# Mutating a minibinder against a Ruminococcus phage terminase small subunit

The site on this phage terminase small subunit from Ruminococcus posed a mixed chemical problem. Its helices interleave hydrophobic side chains with charged ones, many of them acidic, so a binder had to cover nonpolar surface without burying unpaired charges. All structures and binding outcomes here are computational predictions, not experimental measurements.

Target sequence: MAKTKKNLSELRKAVDSCEPAKRELGIKLLDQLEYMEDLLSEYQKKIKAEGAIIEATNGNGFTVKTEHPASKAYAALIGKYNAMAKTVEDIILDSLQKSEGDELLEFLGGAKR

Starting binder: MSFLERLLRIARKAIFKRVETYLPPDAGDPEEVFEKIFSKAMKNFQPPEEEPKDPIDALRHGIKVRILYRSLQRLDRRVRREIRRRRRRARRRR

Predicted complex (target, then binder):
Amino acid sequence: MAKTKKNLSELRKAVDSCEPAKRELGIKLLDQLEYMEDLLSEYQKKIKAEGAIIEATNGNGFTVKTEHPASKAYAALIGKYNAMAKTVEDIILDSLQKSEGDELLEFLGGAKR
Amino acid sequence: MSFLERLLRIARKAIFKRVETYLPPDAGDPEEVFEKIFSKAMKNFQPPEEEPKDPIDALRHGIKVRILYRSLQRLDRRVRREIRRRRRRARRRR
Repeated sequence: MAKTKKNLSELRKAVDSCEPAKRELGIKLLDQLEYMEDLLSEYQKKIKAEGAIIEATNGNGFTVKTEHPASKAYAALIGKYNAMAKTVEDIILDSLQKSEGDELLEFLGGAKR
Repeated sequence: MSFLERLLRIARKAIFKRVETYLPPDAGDPEEVFEKIFSKAMKNFQPPEEEPKDPIDALRHGIKVRILYRSLQRLDRRVRREIRRRRRRARRRR
């Protein structure tokens, strides 16, 4: 969606400043993150409409309360989203180090004086 | 003031204070060290001005928050290294 693309636009600009190989990977990861956001939105809509706790029939015909299947998928996808986002963060931070300061890595390098 | 702006303000003050505290007067100008490192490192990242409205916006916002936070940690490391370098050079001249 156009609003979602605009919200990631600053990250895309930062990725565009990266070295070609990292830039190409970063663009693909951001595209995947946008896809995951769309999927999360669809799960969110379904859970809102049906509730996070639903009644399901078990194997012997009893009705029990259980977590909505989309709720489980939503939670798992958030985990995968954050893991992929970390790779994007690493790409951007590595680019910033190269272009803005080669010594950035060592700011916290035990500078006890 | 947004959370990101508050984080930047706190980090800017803390990093500058570190330069003032640990950079001896004969090793350089604290303001010069701070501007050389801090201003350059932040040019490619602009924190969002608005707070997230829903959980998915919060995920996107979190990426930017973490990038900023990690960038500030890296800037602090760089400032400490530059202070150390300048202290060593000043000591050799004495």

The 94-residue binder initially engaged the target mainly through its third helix. Each design was made from, and compared with, the best one so far, called the template. Mutations always refer to the binder, and target residues are marked as such.

## N44L

N44L left the ranking about the same and was not kept. In helix 2, N44 had rested against target L96. The pose shifted, and the leucine only grazed target E10, K13, A14 and L96, apparently burying little of its nonpolar surface.

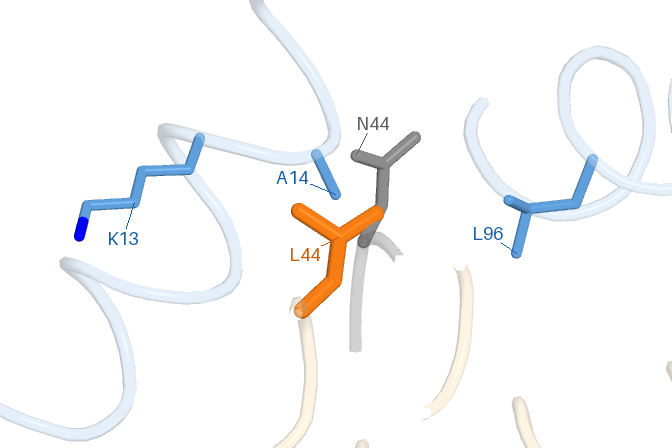
N44L near target K13, A14 and L96 (blue), with the old side chain gray, the new one orange and the old binder overlaid on the new pose. Dashes in these pictures mark polar contacts in a single prediction; the text follows the consensus of the predictions, so the two can differ.

## N44D + P48E + R78E

N44D + P48E + R78E came out behind in the prediction. N44 had contacted target L96, R78 in helix 3 had met target G101 and L104, and loop residue P48 had no regular partner. The variant could not be placed reliably. Added negative charge may have suited this acidic surface poorly.

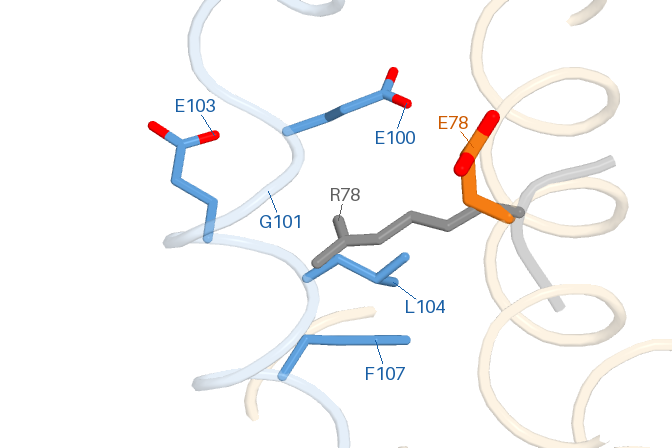
R78E with target E100, G101, E103, L104 and F107.

## I67N

With I67N, predicted affinity fell. The helix 3 isoleucine had nestled against target E89, I92 and L93, whereas the variant had no dependable pose. Asparagine's polar amide was probably a poor substitute on this largely hydrophobic patch.

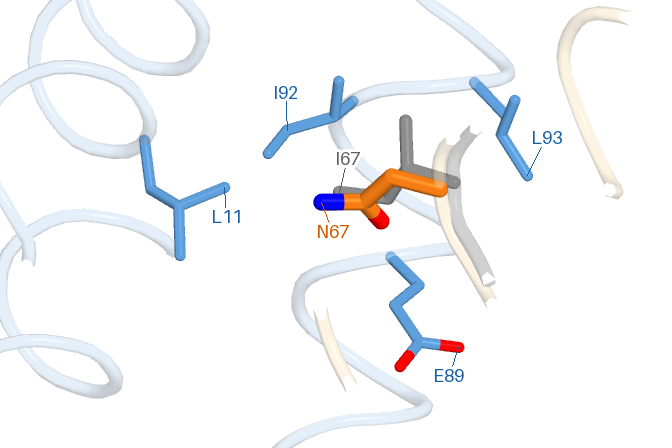
I67N overlaid on the earlier pose, beside target L11, E89, I92 and L93.

## V33A + K36R + N44L

V33A + K36R + N44L, all in helix 2, ranked better and became the template. V33 and K36 had made no consistent contact. In a shifted pose, A33 lay against target F107, R36 brushed target E103 and F107, and position 44 moved from target L96 to A14. Binder V19 and L23 also reached target F107. The smaller alanine may have made room for that ring, but its effect was not isolated, and N44L alone had been neutral.

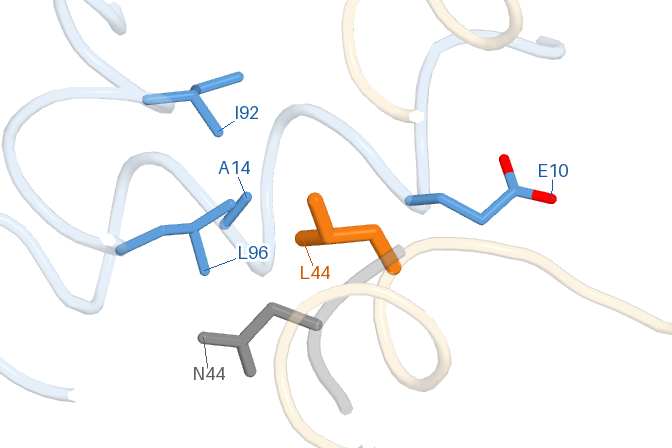
N44L near target E10, A14, I92 and L96, with the old binder overlaid on the new pose.

## Q46H + I56M

Q46H + I56M was predicted to diminish binding. Loop residue 46 went from skimming target E10 to closer contact and a backbone hydrogen bond. In helix 3, methionine kept isoleucine's contacts with target E37 and L40 but lost target S41, and binder R60 stopped packing against target E37. These losses may have outweighed the loop's gain.

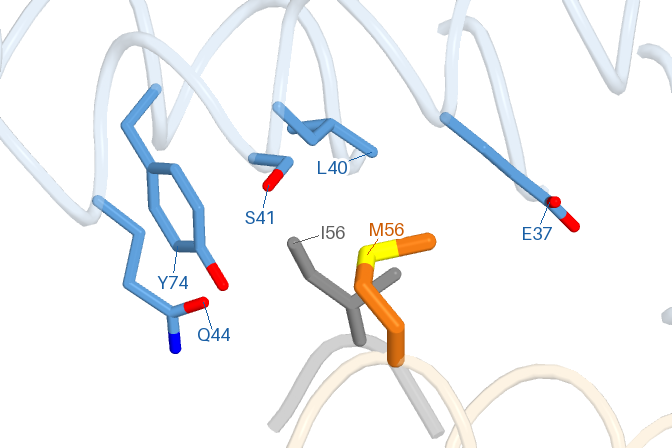
I56M among target E37, L40, S41, Q44 and Y74.

## I15F

I15F raised predicted affinity greatly and was carried forward. In helix 1, isoleucine had no lasting target contact, but phenylalanine reached target F107. Binder A27 joined it there, P24 met target L108, and R36 formed a salt bridge with target E103. The larger aromatic side chain plausibly completed a hydrophobic pocket around the target's ring.

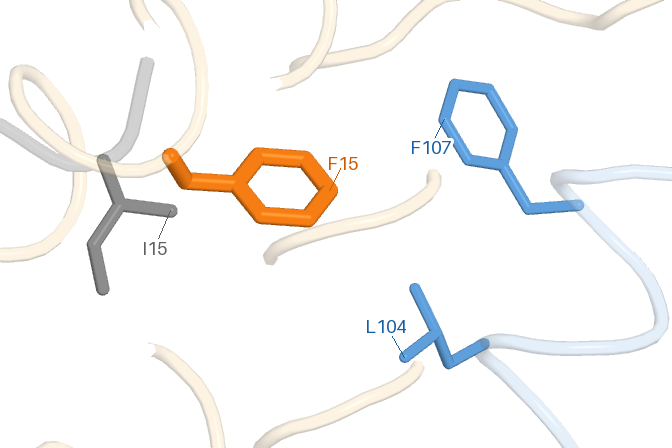
I15F beside target L104 and F107.

## K17R

K17R was predicted to be tolerated, with no real change in rank, so the template stayed. Neither side chain engaged the target from this helix 1 position, and the charge was preserved.

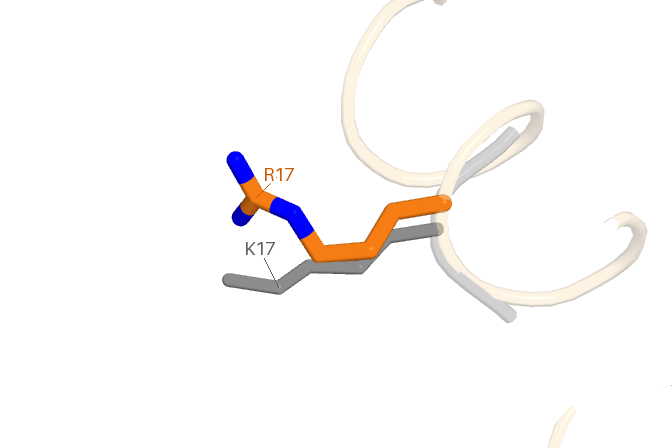
K17R, with no target residue near enough to draw.

## P30Q + Q46H + I67H

P30Q + Q46H + I67H ranked far worse. P30 in helix 2 had contacted target F107, Q46 had grazed target E10, and I67 had covered target E89, I92 and L93. No reliable pose emerged. A polar residue at 67 was a plausible cause, given I67N, although the other mutations could have contributed.

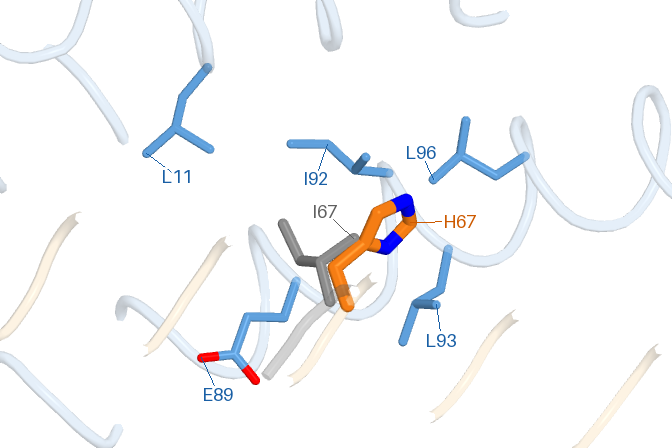
I67H overlaid on the earlier pose, near target L11, E89, I92, L93 and L96.

## L23F + K43I + R60N

L23F + K43I + R60N came out far behind in the prediction. Loop residue 23 switched from target F107 to L108, and position 43 in helix 2 lost its faint contact with target E10. In helix 3, N60 offered target E37 a hydrogen bond in place of arginine's salt bridge and no longer reached target L8. Both the lost charge pairing and the disturbed pocket may have mattered.

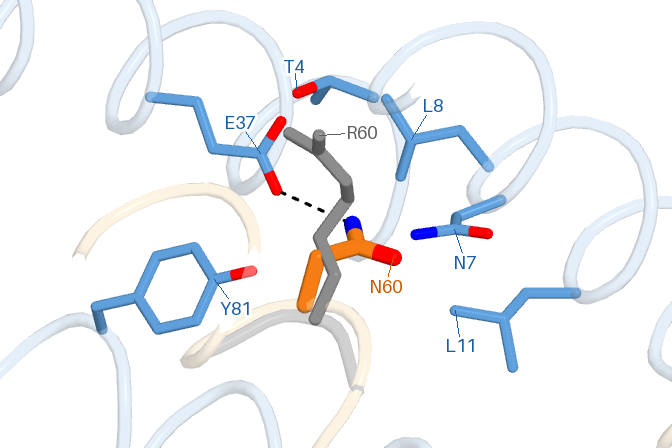
R60N with target N7, L8, L11, E37 and Y81.

## K40M + K64R

After K40M + K64R, predicted affinity was essentially unchanged, and the template was retained. In helix 2, methionine kept lysine's contact with target S99 and added target E100 and E103. In helix 3, arginine leaned on target L11 as lysine had. Losses elsewhere, including binder L44 against target L11, may have offset the gains.

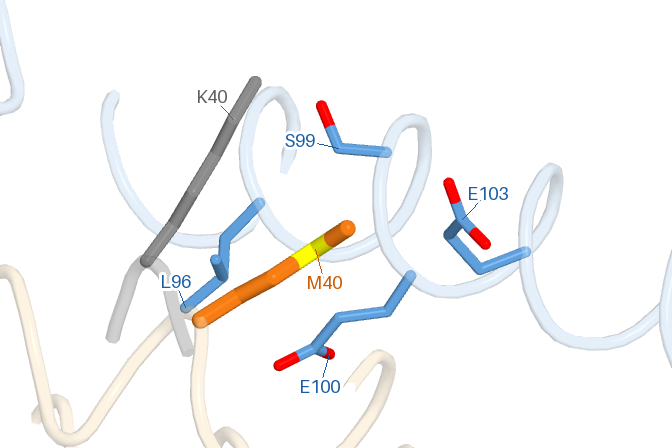
K40M beside target L96, S99, E100 and E103.

## A27K + Q46Y

A27K + Q46Y was predicted to be severely damaging. Loop residue A27 had sat against target F107, but lysine met target A111 instead. Binder P24 lost target L108, and P30 lost target F107. Tyrosine, like glutamine, only skimmed target E10. A long, charged side chain may have disrupted the pocket's rim.

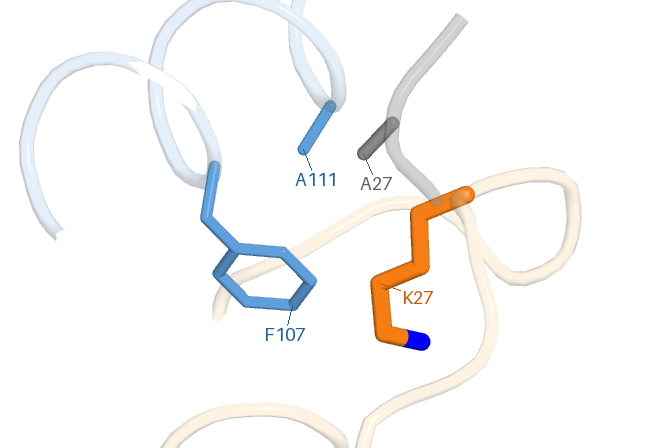
A27K with target F107 and A111.

## F15V

With F15V, predicted affinity fell steeply. Valine lost phenylalanine's contact with target F107, as did binder A27 and P30, while P24 left target L108. Both valine and isoleucine had now fared much worse than phenylalanine, suggesting that its reach and ring organized this pocket.

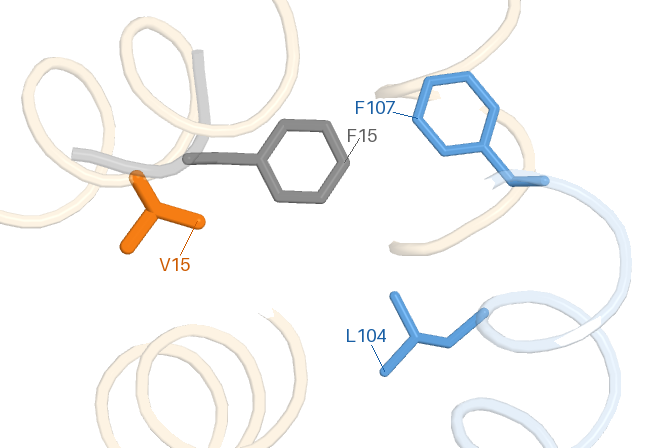
F15V near target L104 and F107.

## I63N + I67L + R70H

I63N + I67L + R70H, all in helix 3, ranked much worse. I63 had packed against target L11, Y81, A85 and E89, whereas asparagine made only glancing contacts. L67 kept target E89 but lost target I92 and L93. H70 lacked arginine's salt bridges to target E89 and D90. Packing and charge pairing deteriorated together, so no single mutation could be blamed.

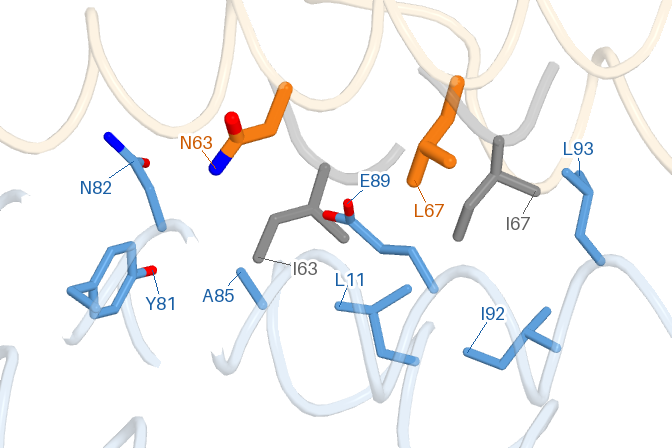
I63N and I67L among target L11, Y81, A85, E89, I92 and L93.

## A27K + Q46E

A27K + Q46E was predicted to diminish binding sharply. Position 27 again traded target F107 for A111, and binder P24 and P30 again lost their contacts. E46 stayed at the fringe of target E10. The repeated pattern implicated A27K, though it was never tested alone.

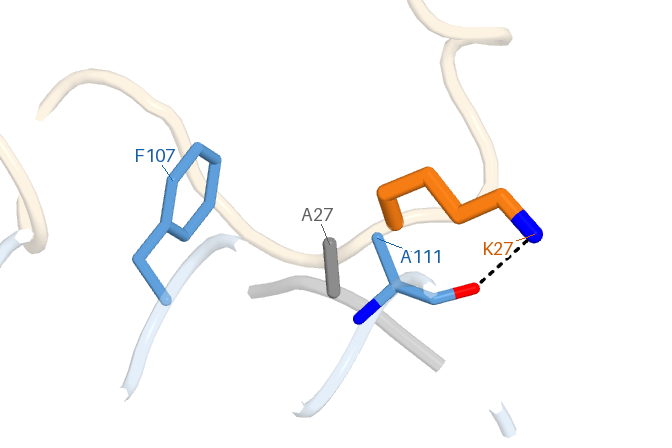
A27K beside target F107 and A111.

## D29I

D29I put the design far behind in the prediction. The loop aspartate had only brushed target F107, while isoleucine settled against target L108. Binder F15 and V19 lost target F107, and P24 lost target L108. The new hydrophobic side chain may have favored a competing arrangement at the pocket's expense.

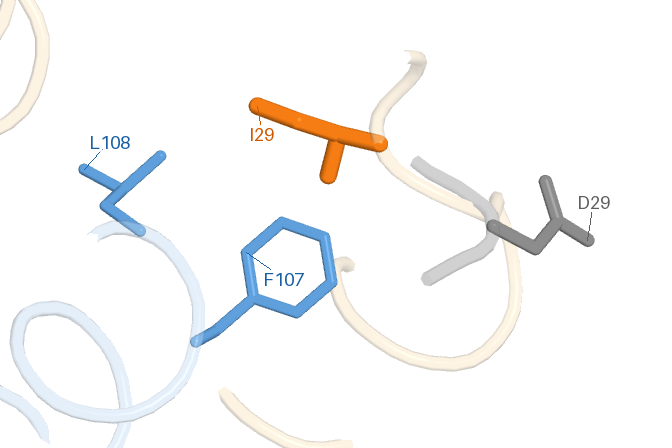
D29I near target F107 and L108, with the old binder overlaid on the new pose.

## P24N

P24N caused a large drop in predicted affinity. Proline had rested on target L108, and asparagine found no stable partner. Besides supplying nonpolar surface, the rigid proline may have held this binder loop in shape.

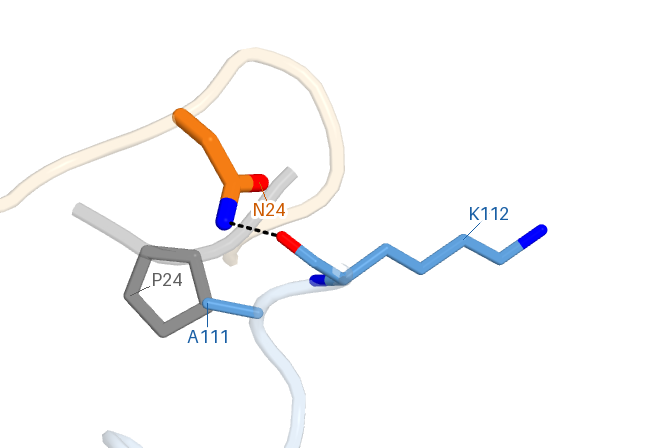
P24N near target A111 and K112, with the old binder overlaid on the new pose.

## A11G + F38Q

A11G + F38Q came out ahead in the prediction and became the template. Position 11 in helix 1 had no steady partner before or after, and in helix 2 glutamine gave up phenylalanine's contact with target E100. Binder R74 moved its salt bridge from target D94 to E100, and its hydrogen bond from target Q97 to the backbone of target L93. Removing the ring may have freed target E100 for pairing, but the mutations were not separated.

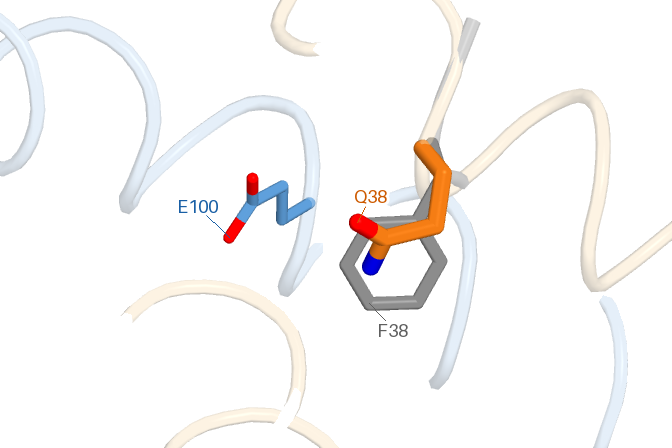
F38Q with target E100.

## The resulting binder

The best design carried A11G + I15F + V33A + K36R + F38Q + N44L. It ranked far better than the start, and its interface was predicted with confidence.

Final sequence: MSFLERLLRIGRKAFFKRVETYLPPDAGDPEEAFERIQSKAMKLFQPPEEEPKDPIDALRHGIKVRILYRSLQRLDRRVRREIRRRRRRARRRR

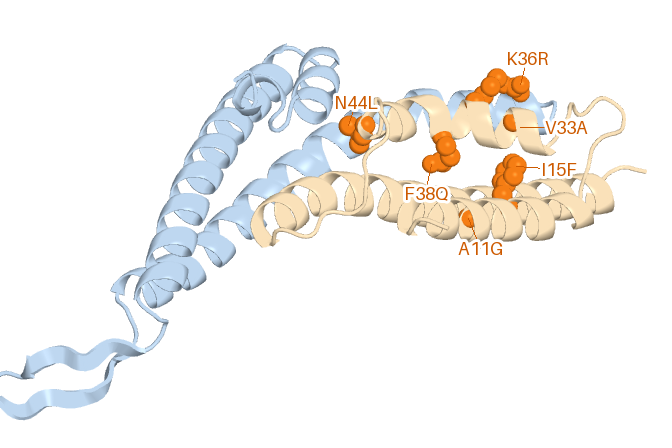
The final complex, with the target pale blue, the binder pale orange and side chains that differ from the start as orange spheres.

## What this target wants from a binder

The predictions favored a nonpolar pocket around target F107. Phenylalanine at binder position 15 had the clearest support, accompanied by aliphatic V19 and L23, small A27 and A33, and P30. Proline at 24 covered neighboring target L108.

Along helix 3, they favored keeping hydrophobic side chains: I56 against target L40, L59 and I63 against target Y81, and I67 against target I92 and L93. Arginines met the surrounding acids, with R60 at target E37, R66 and R70 at target E89, R74 at target E100 and, from helix 2, R36 at target E103.

The predictions disfavored smaller aliphatic residues at 15, asparagine at 24 or 67, and isoleucine at 29. Lysine at 27, added acids and the loss of interface arginines also looked unfavorable, though only in combined mutations. New contacts did not compensate when the pocket around target F107 came apart.